Biochemist: What is the target, and where does the binder sit on it?

Structural biologist: It is a bacterial "large polyvalent protein associated domain-containing protein", possibly just one domain of it. An antibody Fv sits across a helix, neighbouring strands and nearby loops. The structures and every effect on binding are computational predictions, not measurements.

Biochemist: Here are the sequences, numbered sequentially along each chain rather than by an antibody scheme.

Target: MWHELKISKVEKIEKCVAEYQIWMHTVLPYGKLKIKIYEDQDKTYTGITDVRVRRKFDGEFEGGVGYGKSIEEALEDTIGWFLQVVDMDYPIADYPDGLTENDIEYVGYSDF

Starting Fv: VH: EVQLLESGGDLIQPGGSLRLSCAASGVTLRFSWASWVRQAPGKGLEWVSIILISGSTDYADSVKGRFTISRDNSKNTLYLQMHSLRAEDTAVYYCARPTSELSMDVWGKGTTVTVSS VL: DIVMTQSPSFLSASVGDRVTITCRASQGIINKLAWYQQKPGKAPKLLIQAASKLQSGVPSRFSGSGSGTEFTLTISSLQPEDFATYYCQQTKNMTLTFGQGTKVEIK

Backbone model:
Amino acid sequence: MWHELKISKVEKIEKCVAEYQIWMHTVLPYGKLKIKIYEDQDKTYTGITDVRVRRKFDGEFEGGVGYGKSIEEALEDTIGWFLQVVDMDYPIADYPDGLTENDIEYVGYSDF
Amino acid sequence: EVQLLESGGDLIQPGGSLRLSCAASGVTLRFSWASWVRQAPGKGLEWVSIILISGSTDYADSVKGRFTISRDNSKNTLYLQMHSLRAEDTAVYYCARPTSELSMDVWGKGTTVTVSS
Amino acid sequence: DIVMTQSPSFLSASVGDRVTITCRASQGIINKLAWYQQKPGKAPKLLIQAASKLQSGVPSRFSGSGSGTEFTLTISSLQPEDFATYYCQQTKNMTLTFGQGTKVEIK
């Protein structure tokens, strides 16, 4: 069982257990967000998004992340966190057409 | 600016019940993680409970089965419902907001619960 | 639950001293550790998350290091405002346990 593996120099093992495509055309310039859900060796689930959003106060990019005791909990948590990141700097009242290409970046292959 | 303000701390007898509130501003609790952390007089910090955006919850073993974390999204308020209170529950109770790394970057001022005969 | 043990529990130091506080986890937590500062009568303040990531507005004399089970908070040159109690917290899982604290006092 990979949950029990302990190998010198290996700090962490995670299994990608799900990948979702999420459509949110009122938010994202191309309408689609991908979320991968990872199970760790403690059977905790973490979600991450393929899109990061530019923060207004420092210009750095912030992605969505979420946690849960199941795949479904982690998915909902990740979507919720991502939407909070967007809402903080891009509230619908000021951005009725959502984000532009310049407001986002995609996570590099090695980080997704 | 995110701000958290706790209320509802009181003097209560052992075995009693009490509900703490944490009013949030600058953040929508429906889309935020939230946590309770307590500190007994002269003692260290003790994590109590967390609620995730999904509604999933977790509790310290010392309060499991006696305390319930919840939120009312229409009032943007976090709650800690406490039952079967014991003298060892005497503490300042803080409302805190976790970051994406599950660290607490915003804290309220605290509300004091005293459990005494 | 992951037990966090801080060492020392109490430390006496002078302004200008280099101070090192150690936190040990009962099991591996990768880099999922936070450090807090708390002054009497105040809420804690987050100093460091993810073992070494210094928070905005925290002086550069604070640094964190470590991974796995052993972690260190270092204050390179202690200032008068740094006399406080310091806590570590594991952030690997949702049970978010704290260390017992290290009180740093004037020698």

How do they meet?

Structural biologist: Heavy Trp33 lies against the target's Val65, Tyr67, Asp77 and Trp81, and heavy CDR-H2 runs along the helix around Asp77. Light Lys92 forms salt bridges with the target's Asp40 and Asp42. We compare each design with the template, the best so far.

Biochemist: How would you categorise heavy Arg30 to Glu with heavy Leu52 to His?

Structural biologist: Affinity-enhancing, by prediction, so this becomes the template. Leu52 only packs against the target's Tyr67 and Asp77. His52 keeps that packing and hydrogen-bonds to Asp77 and the Tyr67 backbone, while heavy Asp58 gains a salt bridge to the target's Lys69. Position 30 has no stable contact either way. Histidine looks the likelier contributor, but the mutations aren't separated.

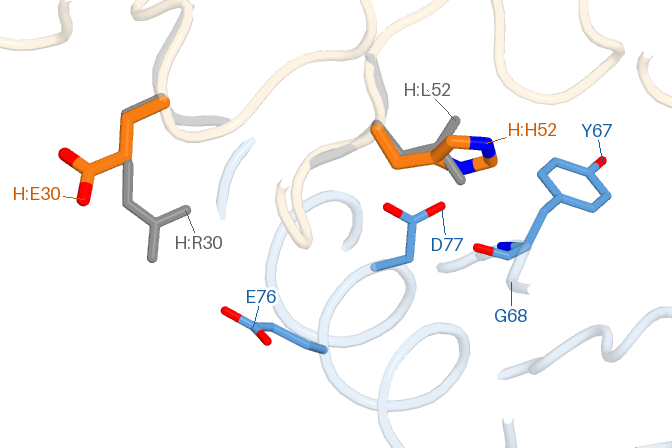
Heavy Leu52 to His and Arg30 to Glu near target Tyr67, Gly68, Glu76 and Asp77, with old side chains gray, new ones orange and target residues blue. In every panel, a dashed line is a polar contact in that particular model; the text follows the consensus of the predictions, so the two can differ.

Biochemist: Would you expect heavy Phe31 to Gly with heavy Pro98 to Leu to loosen the hold?

Structural biologist: No, the predicted hold tightens, and both are carried forward. In CDR-H1, Phe31 packs on the target's Gly80 and makes a backbone hydrogen bond to Gln84, whereas Gly31 only grazes Trp81 and Gln84. In CDR-H3, Pro98 brushes Trp81 and Leu98 makes no lasting contact. The contacts don't explain the gain.

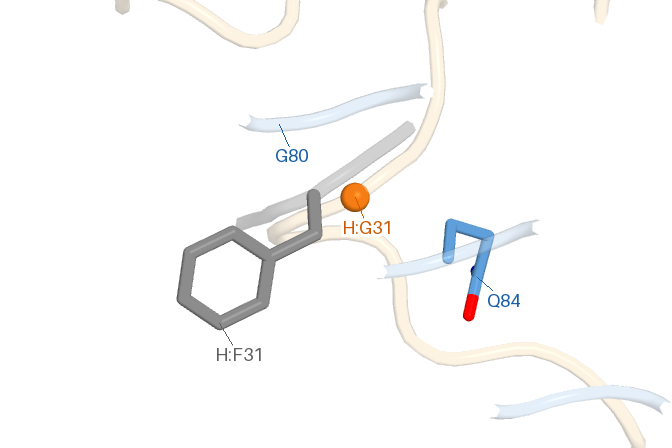
Heavy Phe31 to Gly beside target Gly80 and Gln84.

Biochemist: Would a design with heavy Ile53 to Val, Ser56 to Asp and Ser100 to His bind less well than the template?

Structural biologist: Yes, far less well in the prediction, with no reliable placement on the target. In the template, Ile53 covers the target's Asp77, Gly80 and Trp81, Ser56 hydrogen-bonds to Glu73, and Ser100 touches Trp81 and bonds through its backbone to Tyr67. Aspartate might repel Glu73, histidine might crowd Trp81, and valine offers less surface. Any could be responsible.

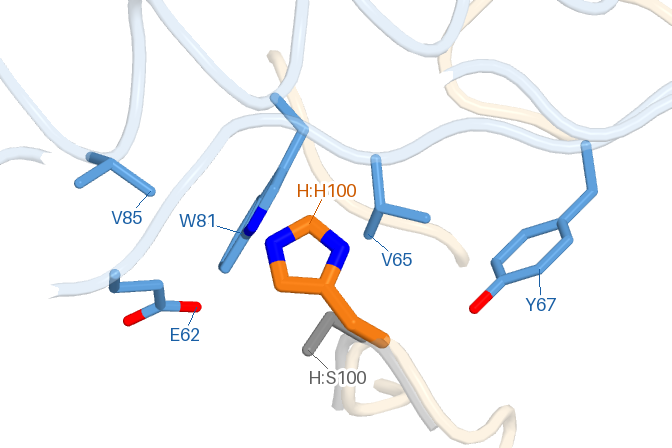
Heavy Ser100 to His, laid onto the template's pose, with target Glu62, Val65, Tyr67, Trp81 and Val85.

Biochemist: Imagine the template with only heavy Trp33 to Arg and Thr57 to Ser. How would its affinity compare?

Structural biologist: Predicted affinity is much lower, and no convincing complex forms. The design gives up the indole that spans the target's Val65, Tyr67 and Trp81 and hydrogen-bonds to Asp77. Thr57 holds the target's Lys69 through its backbone, which serine could also do, so I suspect position 33 in these surroundings.

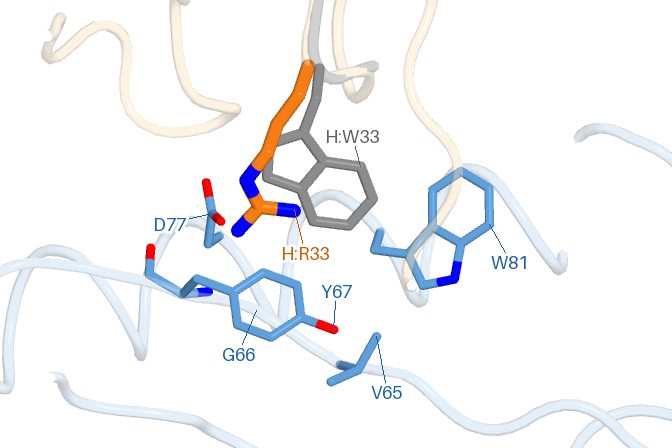
Heavy Trp33 to Arg, laid onto the template's pose, with target Val65, Gly66, Tyr67, Asp77 and Trp81.

Biochemist: What's the effect of heavy Trp33 to Arg, His52 to Leu and Thr57 to Ser?

Structural biologist: Neutral, as modelled, so the template stays. Arg33 packs on the target's Tyr67 and Trp81, hydrogen-bonds to the Val65 backbone and forms a salt bridge with Asp77. Leu52 keeps only the Tyr67 packing, and Ser57 preserves the Lys69 bond. Leu52 is the sole difference from the previous design, so arginine's fit depends on that neighbour. Perhaps arginine and histidine compete for Asp77.

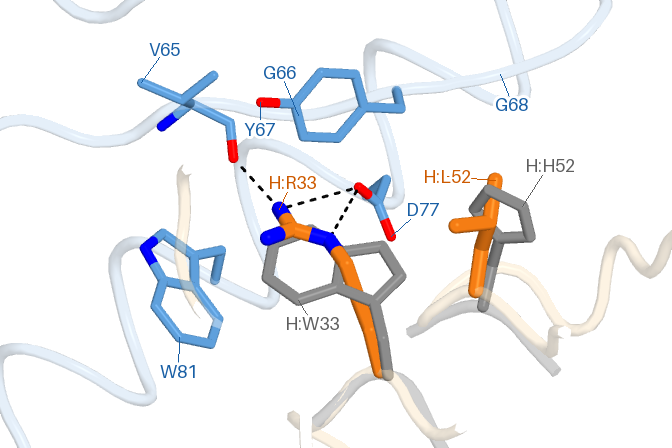
Heavy Trp33 to Arg and His52 to Leu with target Val65, Gly66, Tyr67, Gly68, Asp77 and Trp81.

Biochemist: Would swapping the template for heavy His52 to Leu with Asp105 to Gly improve our hit?

Structural biologist: No, it's a predicted setback. Leucine packs on the target's Tyr67 and Asp77 but cannot make histidine's hydrogen bonds, and heavy Asp58 loses its salt bridge to Lys69. Position 105 in CDR-H3 has no steady contact before or after. With Trp33 present, histidine seems the better partner.

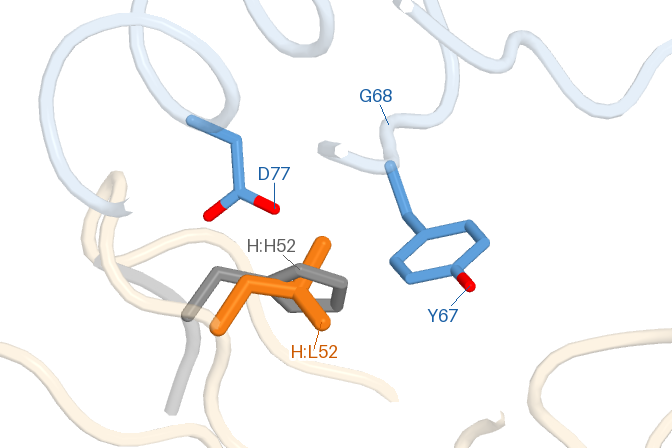
Heavy His52 to Leu beside target Tyr67, Gly68 and Asp77.

Biochemist: Categorise heavy Trp33 to Arg, His52 to Leu and Asp105 to Gly together.

Structural biologist: Computed to be affinity-enhancing, and all three enter the template. Arg33 replaces tryptophan's hydrogen bond to the target's Asp77 with a salt bridge, bonds to the Val65 backbone and still packs on Tyr67 and Trp81. Leu52 rests on Tyr67. Heavy Thr28 now hydrogen-bonds to Gln84, and heavy Arg97 reaches Trp81. Arg33 is all that separates this from the previous design, so it earns credit in this setting. Gly105 makes no steady contact, but losing the aspartate may help free Arg97.

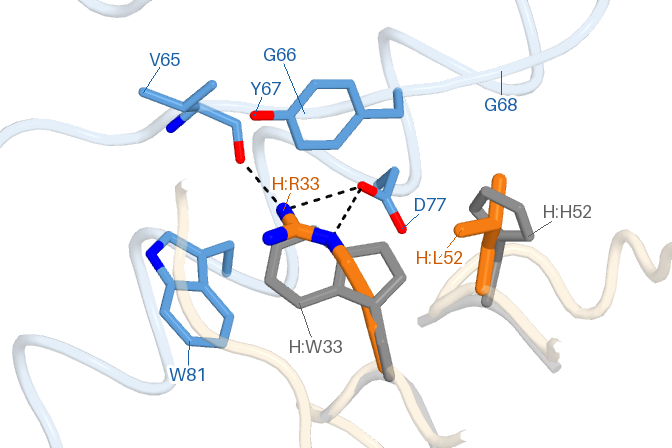
Heavy Trp33 to Arg and His52 to Leu among target Val65, Gly66, Tyr67, Gly68, Asp77 and Trp81.

Biochemist: Would heavy Arg33 to Tyr with Leu52 to Gly loosen the hold?

Structural biologist: Yes, the predicted hold loosens greatly, leaving no trustworthy pose. Tyrosine cannot reproduce arginine's salt bridge to the target's Asp77, and glycine removes the side chain resting on Tyr67. Either loss could matter.

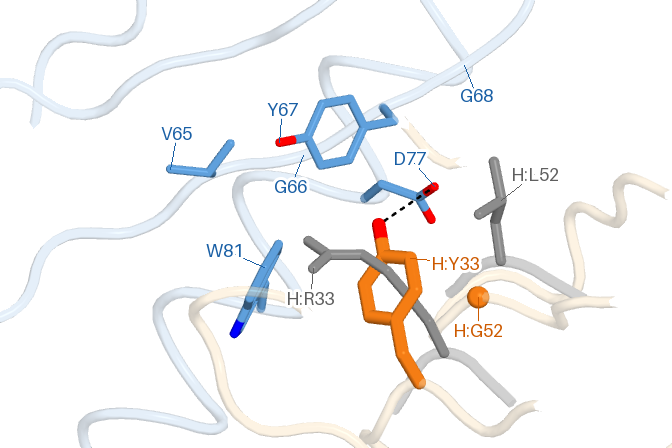
Heavy Arg33 to Tyr and Leu52 to Gly with target Val65, Gly66, Tyr67, Gly68, Asp77 and Trp81.

Biochemist: Would heavy Thr28 to His with light Ile30 to Trp bind less well?

Structural biologist: No, it's expected to bind about as well, and the template stays. His28 keeps the backbone bond to the target's Gln84 but loses threonine's side-chain bond. Light Trp30 keeps isoleucine's packing on the target's Lys12, and adds packing on Asp40 and a hydrogen bond to the Glu11 backbone. The changes may cancel, or both may matter little.

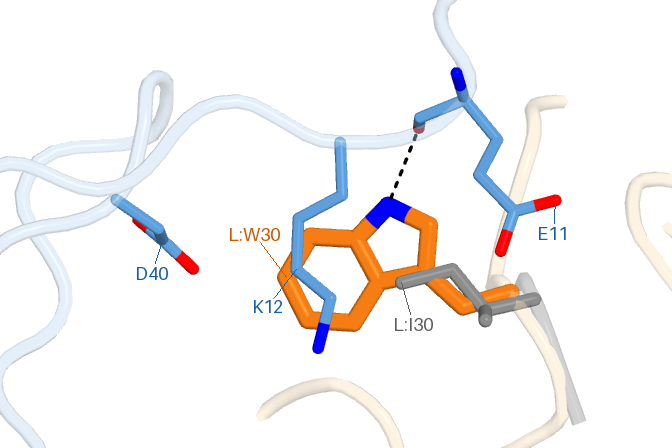
Light Ile30 to Trp beside target Glu11, Lys12 and Asp40.

Biochemist: Picture a version differing only by heavy Ser56 to Thr and Arg97 to Lys. How does its affinity compare?

Structural biologist: Much lower, by prediction. Thr56 retains serine's hydrogen bond to the target's Glu73 and also touches Lys69. Lys97, however, loses arginine's packing on Trp81, while heavy Thr28 lets go of Gln84 and heavy Arg33 stops packing on Asp77. I infer that arginine's flat guanidinium group supports this region in a way that charge alone cannot.

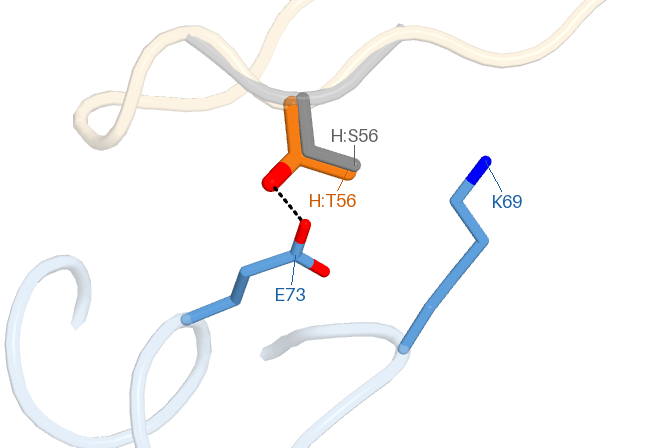
Heavy Ser56 to Thr beside target Lys69 and Glu73.

Biochemist: And the effect of heavy Arg33 to Tyr with Ser54 to Val, briefly?

Structural biologist: Strongly negative in the model, which cannot place it with confidence. Tyrosine again removes the charge paired with the target's Asp77, and branched, nonpolar valine replaces a serine lying against Glu73 and Glu76. Both Tyr33 designs fare badly, which casts suspicion on tyrosine, though it never appears alone.

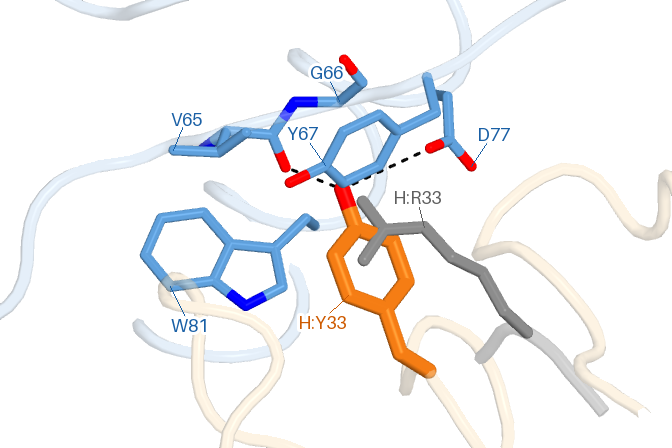
Heavy Arg33 to Tyr with target Val65, Gly66, Tyr67, Asp77 and Trp81.

Biochemist: Would switching to heavy Gly31 to Tyr with Ser56 to Gly improve the hit?

Structural biologist: No, a setback is predicted. Tyr31 packs on the target's Gly80 and Gln84, but glycine's backbone bond to Gln84 disappears, as does heavy Thr28's side-chain bond. Gly56 lacks the hydroxyl that holds the target's Glu73. The added aromatic packing apparently doesn't repay the lost hydrogen bonds.

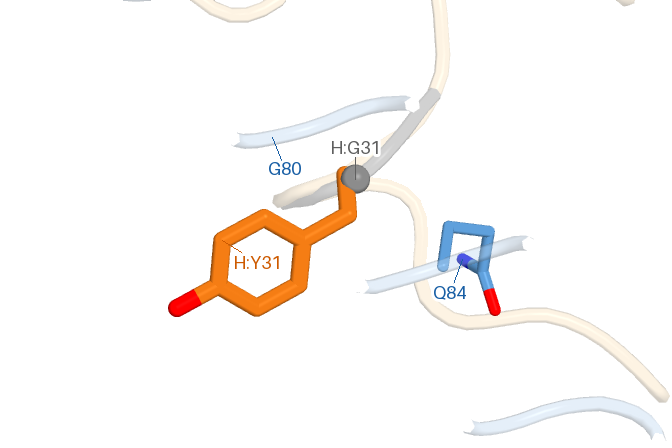
Heavy Gly31 to Tyr beside target Gly80 and Gln84.

Biochemist: Which category fits heavy Ser100 to Met with Leu102 to Trp?

Structural biologist: Sharply affinity-reducing, as computed, with no dependable pose. Ser100 sits against the target's Trp81 with its backbone bonded to Tyr67, and Leu102 packs on that tyrosine. Both replacements are larger, so crowding is plausible, as with His100 earlier.

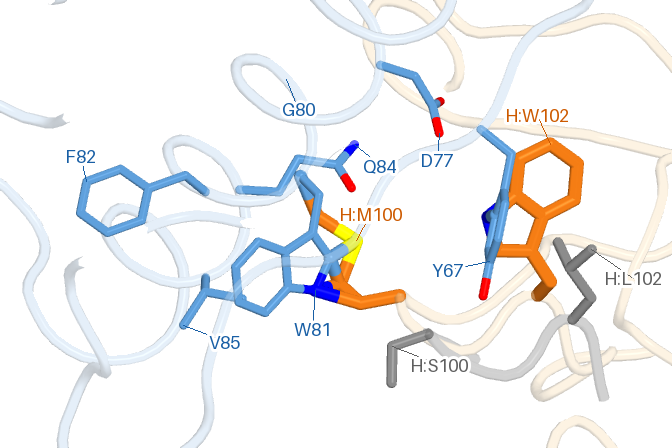
Heavy Ser100 to Met and Leu102 to Trp with target Tyr67, Asp77, Gly80, Trp81, Phe82, Gln84 and Val85.

Biochemist: Do you expect heavy Ser54 to His with light Lys92 to His to loosen the grip?

Structural biologist: Yes, the modelled grip loosens a great deal. His54 hydrogen-bonds to the backbone of the target's Glu76 but gives up serine's contact with Glu73. Light His92 bonds to the target's Lys12, in place of lysine's salt bridges to Asp40 and Asp42. The Fv shifts, and heavy Thr28 loses Gln84. A mostly neutral histidine probably serves that acidic pair poorly, though bulk at 54 could contribute.

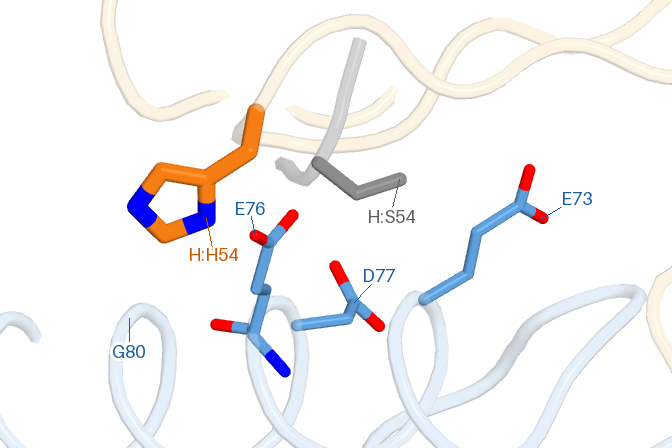
Heavy Ser54 to His with target Glu73, Glu76, Asp77 and Gly80.

Biochemist: Would heavy Ser56 to Asn, heavy Arg97 to Leu and light Met94 to Asn bind less well?

Structural biologist: Yes, far less well, the prediction says. Asn56 keeps the bond to the target's Glu73, and light 94 is marginal either way, brushing Gly68 before and Tyr67 after. Leu97 loses Trp81, heavy Thr28 and Gly31 lose hydrogen bonds to Gln84, and heavy Arg33 no longer packs on Asp77, although heavy Ser32 and Asp58 gain polar contacts. The resemblance to the Lys97 design points to position 97, without isolating it.

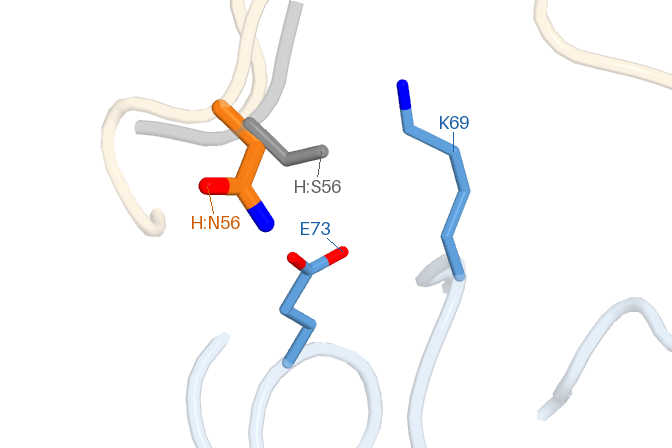
Heavy Ser56 to Asn beside target Lys69 and Glu73.

Biochemist: Which design comes out best overall?

Structural biologist: The one carrying heavy Arg30 to Glu, Phe31 to Gly, Trp33 to Arg, Pro98 to Leu and Asp105 to Gly, with heavy 52 back at leucine. It is predicted to bind far better than the start, with a confidently modelled interface.

Its sequence: VH: EVQLLESGGDLIQPGGSLRLSCAASGVTLEGSRASWVRQAPGKGLEWVSIILISGSTDYADSVKGRFTISRDNSKNTLYLQMHSLRAEDTAVYYCARLTSELSMGVWGKGTTVTVSS VL: DIVMTQSPSFLSASVGDRVTITCRASQGIINKLAWYQQKPGKAPKLLIQAASKLQSGVPSRFSGSGSGTEFTLTISSLQPEDFATYYCQQTKNMTLTFGQGTKVEIK

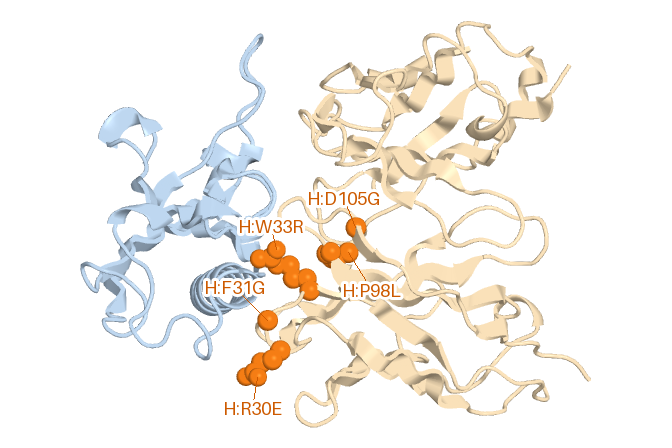
The whole final complex, with the target pale blue, the binder pale orange and side chains that differ from the start as orange spheres.

Biochemist: So what does this target want from a binder?

Structural biologist: The predictions favor a core built around the target's Tyr67, Asp77 and Trp81. Heavy 33 and 52 are best chosen together: arginine with leucine in the best design, or tryptophan with histidine, each pair offering packing and a polar partner for Asp77. Hydrophobic heavy Ile53 and Leu102 flank that core, and heavy Arg97 lies on Trp81.

Around it, they favor small residues: heavy Thr28 and Gly31 hydrogen-bonding to the target's Gln84, heavy Ser54 and Ser56 beside Glu73, and heavy Ser100 at Tyr67. Light Lys92 supplies positive charge for the target's Asp40 and Asp42.

They disfavor heavy Arg33 beside His52. More tentatively, because the mutations come in groups, they argue against tyrosine at heavy 33, bulk at heavy 54, 100 or 102, acid or glycine at heavy 56, and replacing heavy Arg97 or light Lys92.